The starting design was a 119-residue nanobody set against a DUF3768 domain-containing protein from an uncultured Tateyamaria species.

Target sequence: MRATARTDTRQPEYINCPVERQLIADQNDLFRRAWPLAPMLGRFKMASDIAARSGEFQLACLEAVRHYDNFTLDTDLQGTHRTGAFKVEGETVCFEISLLDETYKNRSAAPADLGKTRRVLTIYSPQDL

Starting nanobody: EVQLQESGGGLVQAGGSLRLSCAASGRTSGISIVGWFRQAPGKEREFVAEISFISGITYYADSVKGRFTISRDNAKNTVYLQMNSLKPEDTAVYYCAALSVPGGLTAYWGQGTQVTVSS

Computed backbone of the complex, before any changes:
């Protein structure tokens, strides 16, 4: 019985609490969908291979990220909507959202607290690994 | 295809330390994230720690912050979990998981290694 934990009476721990996990996932979705109109939420970044591609390719990547909703527990290990992969012009492109503090220098100490968390979404390709 | 093999588990007294290793083999060049998860008897699997190969950023469950450290050795395709100040509550089977990009993100899991912390 592996129900997605819509309700869980355990005390909240960051990513391990189902309620907190869903809250983080919703905030990651909000961030992806709101960019670039909500710069206080975070930043988008392109890794070296993506940054070297044409503007058309890059715009297609941004649109794919904004509309991405193909999260599975097998491809998004924590279930927080932090990672995904899609195709642009037949090529695999990935994204990853990092959860940082207000300085962008350290990990967020409270990932589910939108006010204390800043996001960096990195778009990358297999060549960047 | 990626294969993951955990090692380093065992029995240790409370306050002690263990280092778990997750050795990756197969098509390892596309690994983007490696994480550690654990499952105690009668409980759901829970996240422990994760390291991103793109950003280098590490993440920890609140219950292990300050006691556990995840790190990477790129030359050996190995990720470590250094577990210090162990508590009986840390007793579980520890699993390594990796996300790899052979054509889309795909998760691969190891078979687990038992960690038992006695009081």
């Amino acid at each position: 019985m592996r129900a997605t934990a819509r309700t869980d009476t355990r005390q909240p721990e960051y990513i391990n609490c189902p309620v907190e996990r869903q809250l983080i996932a919703d905030q990651n979705d909000l961030f992806r969908r709101a960019w670039p109109l909500a710069p206080m939420l975070g930043r988008f970044k392109m890794a070296s291979d993506i940054a070297a591609r044409s503007g058309e390719f890059q715009l297609a990547c941004l649109e794919a990220v904004r509309h991405y909703d193909n999260f599975t527990l097998d491809t998004d290990l924590q279930g927080t909507h932090r990672t995904g992969a899609f195709k642009v012009e037949g090529e695999t492109v990935c994204f990853e959202i990092s959860l940082l503090d207000e300085t962008y220098k350290n990990r967020s100490a409270a990932p589910a607290d939108l006010g204390k968390t800043r996001r960096v979404l990195t778009i990358y390709s297999p060549q960047d690994l | 295809e990626v294969q993951l093999q955990e090692s380093g588990g065992g029995l240790v007294q409370a306050g002690g330390s263990l280092r778990l290793s997750c050795a990756a083999s197969g098509r390892t060049s596309g690994i983007s994230i490696v994480g550690w998860f654990r499952q105690a008897p009668g409980k759901e699997r829970e996240f422990v720690a994760e390291i991103s190969f793109i950003s280098g950023i590490t993440y920890y469950a609140d219950s292990v912050k300050g006691r556990f450290t995840i790190s990477r050795d790129n030359a050996k395709n190995t990720v470590y979990l250094q577990m210090n100040s162990l508590k009986p509550e840390d007793t579980a089977v520890y699993y390594c998981a990796a996300l790899s990009v052979p054509g889309g993100l795909t998760a691969y899991w190891g078979q687990g290694t038992q960690v038992t912390v006695s009081s």

Numbering runs sequentially along each chain, with no antibody scheme. All structures and binding changes were predicted by computation, and none was confirmed by measurement.

The nanobody lay across the target's strands and neighbouring loops. S32 in CDR1 and I54 in CDR2 met target Y124 and L129, while CDR2 also made polar contacts with target E96, R82 and R107. CDR3 covered target D74, T75, L77 and the strand from T83 to A85, with framework F37 and F47 resting alongside.

## Candidate 1

After G103->N, the binder was predicted to hold the target about as tightly as the parent sequence did. This CDR3 glycine had grazed target K87 and T92, and asparagine only brushed T92, so the edit was not kept.

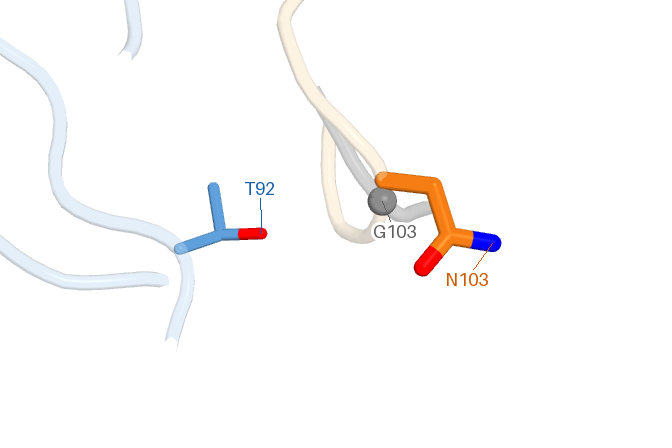
G103->N beside target T92, with the old side chain gray, the new one orange and target residues blue. These views use one predicted model apiece and draw its polar contacts as dashes; only those that persist from model to model count as bonds in the text.

## Candidate 2

With I54->N, the binder was expected to bind far less avidly. The isoleucine had packed against target Y124, D128 and L129, whereas the variant could not be placed with confidence. A polar amide probably made a poor substitute on this largely hydrophobic patch.

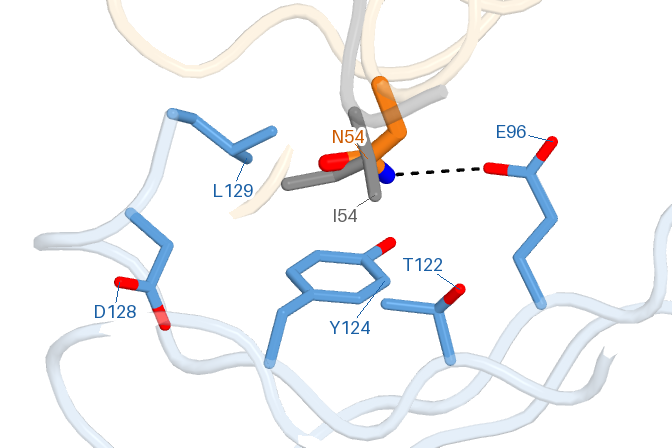
I54->N with target E96, T122, Y124, D128 and L129.

## Candidate 3

G30->S left predicted potency about level with the parent sequence. Both residues merely skimmed target L129 from CDR1. Binder L105 picked up packing on target C94, without evident benefit, and the glycine stayed.

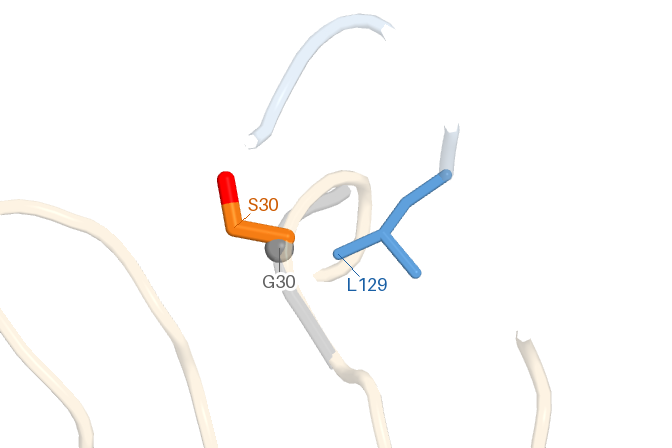
G30->S near target L129.

## Candidate 4

The L99->S variant's modelled grip was hardly tighter or looser than before. In CDR3, the leucine had rested on target T75, L77 and T83. Serine only grazed D74 and L77, and binder A97 and L105 lost some packing too. The contacts did not explain why this cost so little. Leucine was retained.

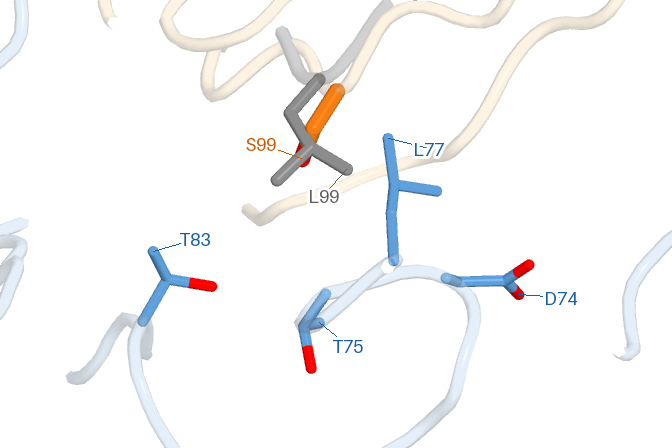
L99->S with target D74, T75, L77 and T83.

## Candidate 5

S55->V stabilized the computed complex. This CDR2 serine had hydrogen-bonded to target E96. Valine gave up that bond and lay lightly against E96, S98 and T122, while binder L105 gained packing on target C94. A compact nonpolar group may have suited this strand surface better than a hydroxyl, which must shed water to bind. The variant became the parent sequence.

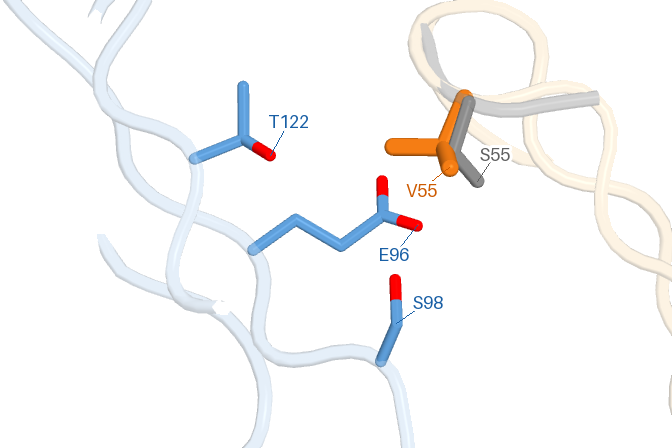
S55->V with target E96, S98 and T122.

## Candidate 6

After I31->N, the predicted hold stayed close to that of the parent sequence. Either side chain made only glancing contact with target L129, so this CDR1 position apparently had little hydrophobic packing to lose. The edit was set aside.

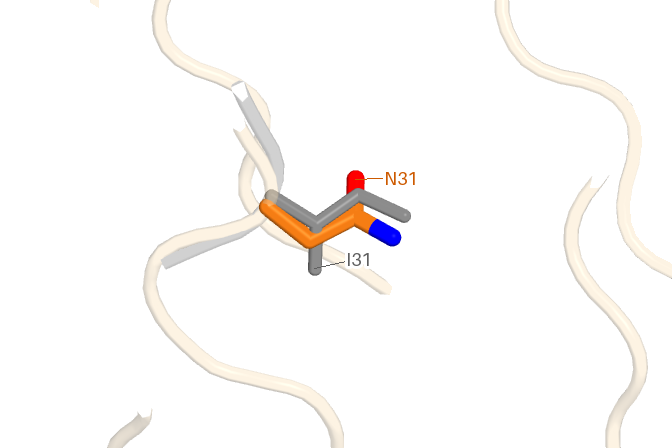
I31->N, with no target residue close enough to be drawn.

## Candidate 7

With V55->Y, modelled binding became less avid. Where valine had made light contact, the ring packed on target S98, L100 and V120, and binder Y59 gained packing on target L99. However, binder S32 lost its hydrogen bond to target Y124. The bulk may have nudged the binder out of its seat, and valine stayed.

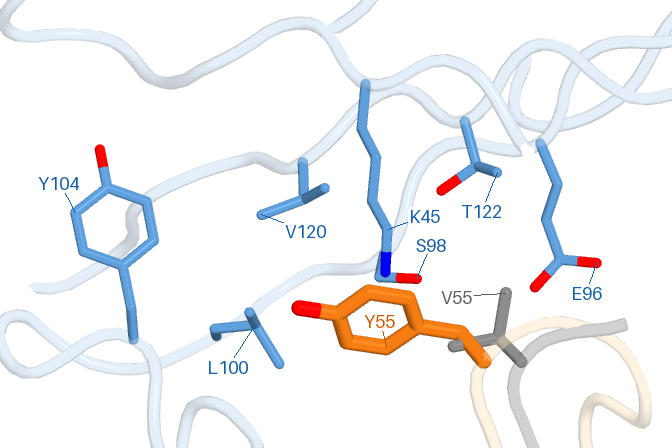
V55->Y with target K45, E96, S98, L100, Y104, V120 and T122.

## Candidate 8

V101->R rendered the binder far less potent in the prediction. This CDR3 valine had packed on target C94 and P126, and arginine kept only P126. A long, charged side chain with no salt-bridge partner was probably ill suited to that nonpolar spot.

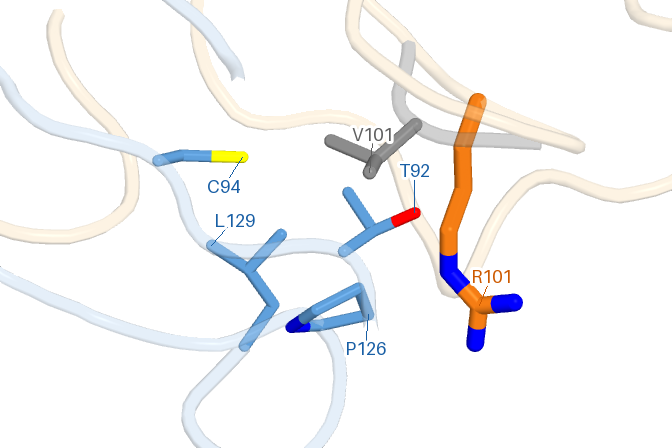
V101->R with target T92, C94, P126 and L129.

## Candidate 9

The S29->N variant's expected grip was much the same as before, and it was not carried forward. Serine and asparagine alike made only marginal contact with target L129, suggesting that this stretch of CDR1 lay at the rim.

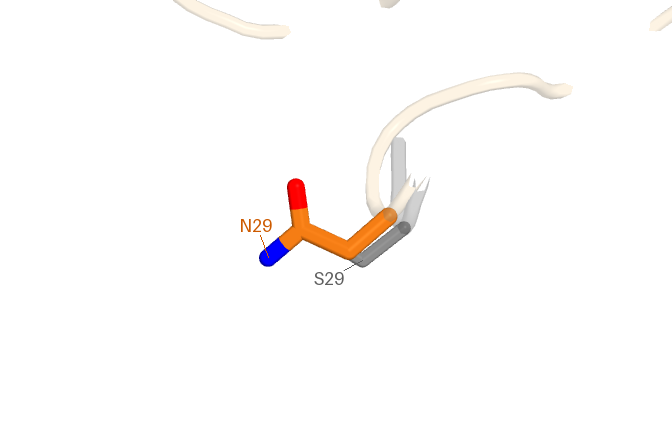
S29->N, with no target residue near enough to be shown.

## Candidate 10

V55->K destabilized the modelled complex. Lysine packed on target T122, which valine had only brushed, but it brought its positive charge close to target K45. Repulsion was a likely cause, perhaps compounded by size, since tyrosine had also fared worse here.

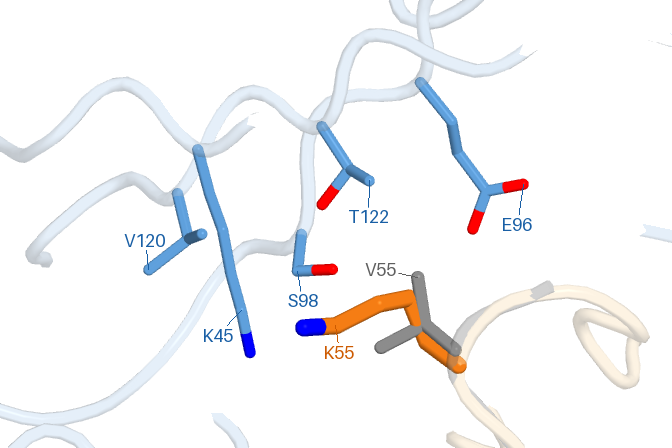
V55->K with target K45, E96, S98, V120 and T122.

## Candidate 11

After T106->K, the binder was predicted to hold on more tightly, and this became the parent sequence. Both threonine and lysine only grazed target D74 from CDR3. Attraction toward the aspartate was plausible, but no salt bridge appeared, and the contacts left the gain unexplained.

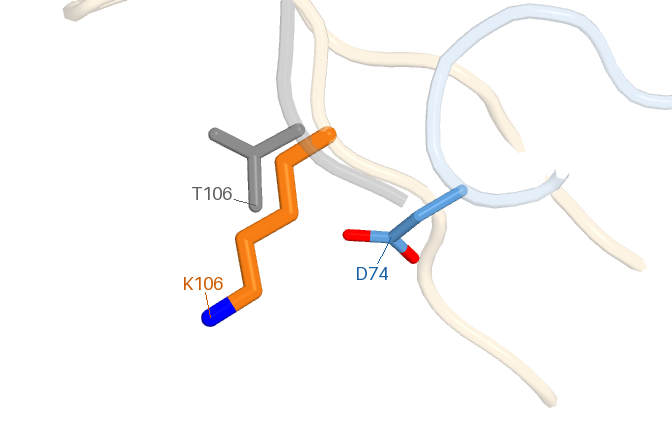
T106->K beside target D74.

## Candidate 12

With P102->Y, the binder was computed to bind more avidly, and the edit was carried forward. The CDR3 proline had made no consistent contact. Tyrosine touched target P126 lightly, and neighbouring binder V101 gained packing on target Y124. Removing proline's backbone constraint may have let the loop settle closer.

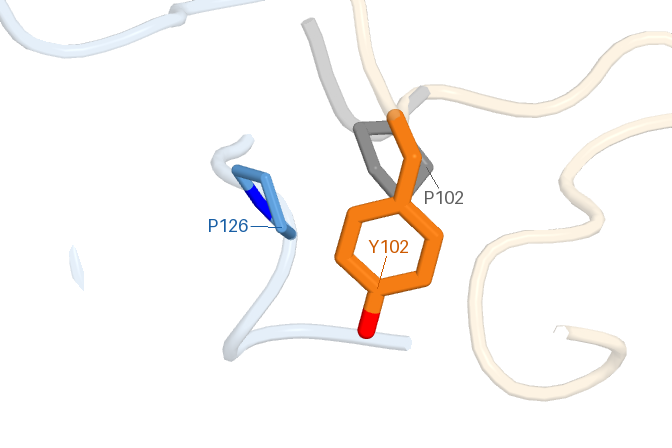
P102->Y beside target P126.

## Candidate 13

K106->H left the binder about as potent as the parent sequence in the prediction, so lysine stayed. Histidine hydrogen-bonded to target D74, which lysine had only skimmed. Since histidine is mostly uncharged, a full positive charge seemed unnecessary, and a longer polar side chain may have sufficed.

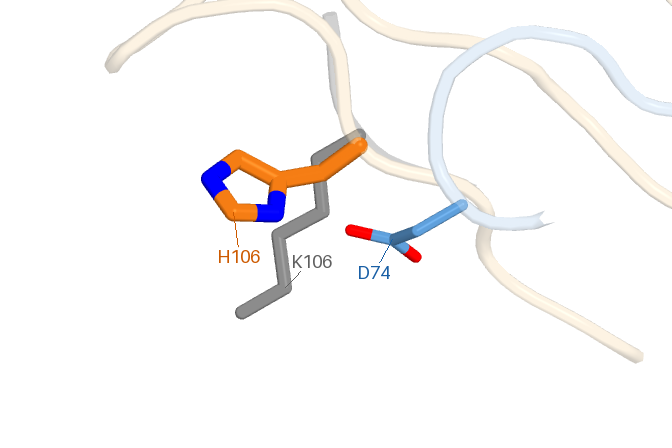
K106->H beside target D74.

## Candidate 14

The I54->Y variant's predicted grip was looser. In the parent sequence, isoleucine packed on target E96, Y124, D128 and L129. Tyrosine kept only D128 and reached A47 and T122 instead. Binder V55 gained packing on target E96, but binder S32 lost its hydrogen bond and V101 its packing to target Y124, and binder Y60 came off target R107. Given the asparagine result, the site appeared to need both aliphatic character and a modest size.

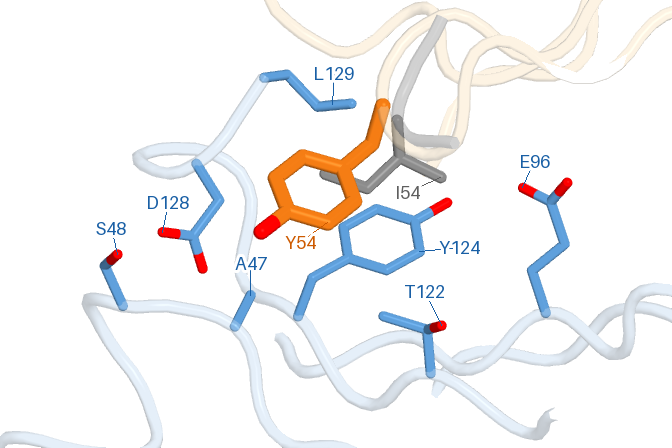
I54->Y with target A47, S48, E96, T122, Y124, D128 and L129.

## Candidate 15

S32->I greatly destabilized the computed complex. Isoleucine still packed on target Y124 and L129 but could not make serine's hydrogen bond to Y124. Binder I54 also lost packing on target E96, and binder V101 on target Y124. The missing hydroxyl and the added bulk may both have disturbed this cluster.

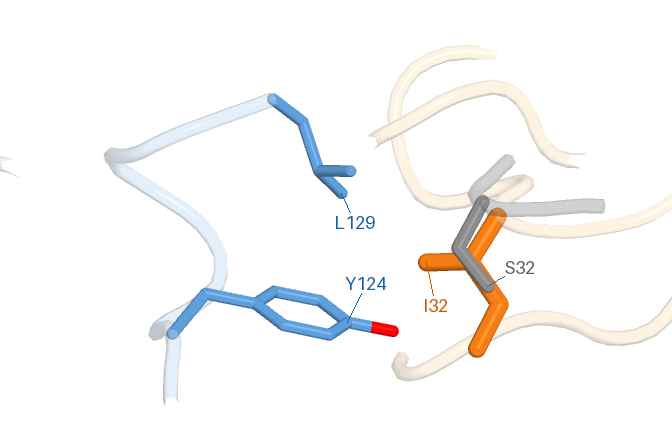
S32->I with target Y124 and L129.

## The final design and the target's preferences

The best design carried S55->V/P102->Y/T106->K. It was predicted to bind far better than the start, with a confidently modelled interface.

Final nanobody: EVQLQESGGGLVQAGGSLRLSCAASGRTSGISIVGWFRQAPGKEREFVAEISFIVGITYYADSVKGRFTISRDNAKNTVYLQMNSLKPEDTAVYYCAALSVYGGLKAYWGQGTQVTVSS

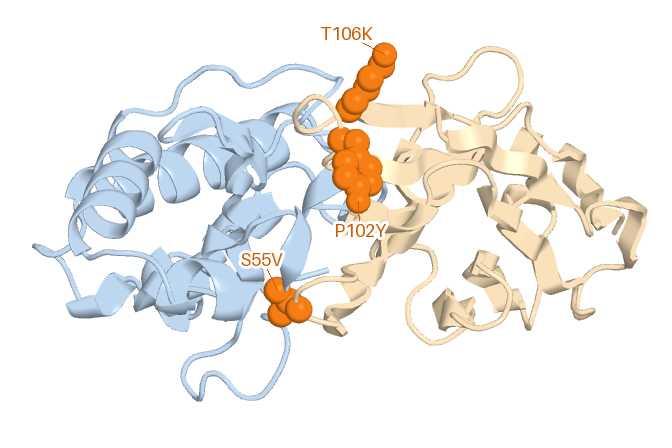
The whole final complex, with the target pale blue, the binder pale orange and side chains differing from the start as orange spheres.

The predictions favored a close fit around target Y124, P126 and L129, carried by three binder residues: a small hydrogen-bonding serine at 32, isoleucine at 54 and nonpolar valine at 101. They also favored compact valine at 55 against target T122, tyrosine over proline at 102, and lysine or histidine at 106 near target D74. The polar contacts from binder E50, S52 and T58 to target R82, E96 and R107, respectively, persisted but were never tested.

Binder positions 29 to 31, 99 and 103 tolerated the single edits tried. The changes to avoid, by these predictions, were a bulky nonpolar residue at 32, an amide or aromatic ring at 54, a large or positive side chain at 55, and arginine at 101.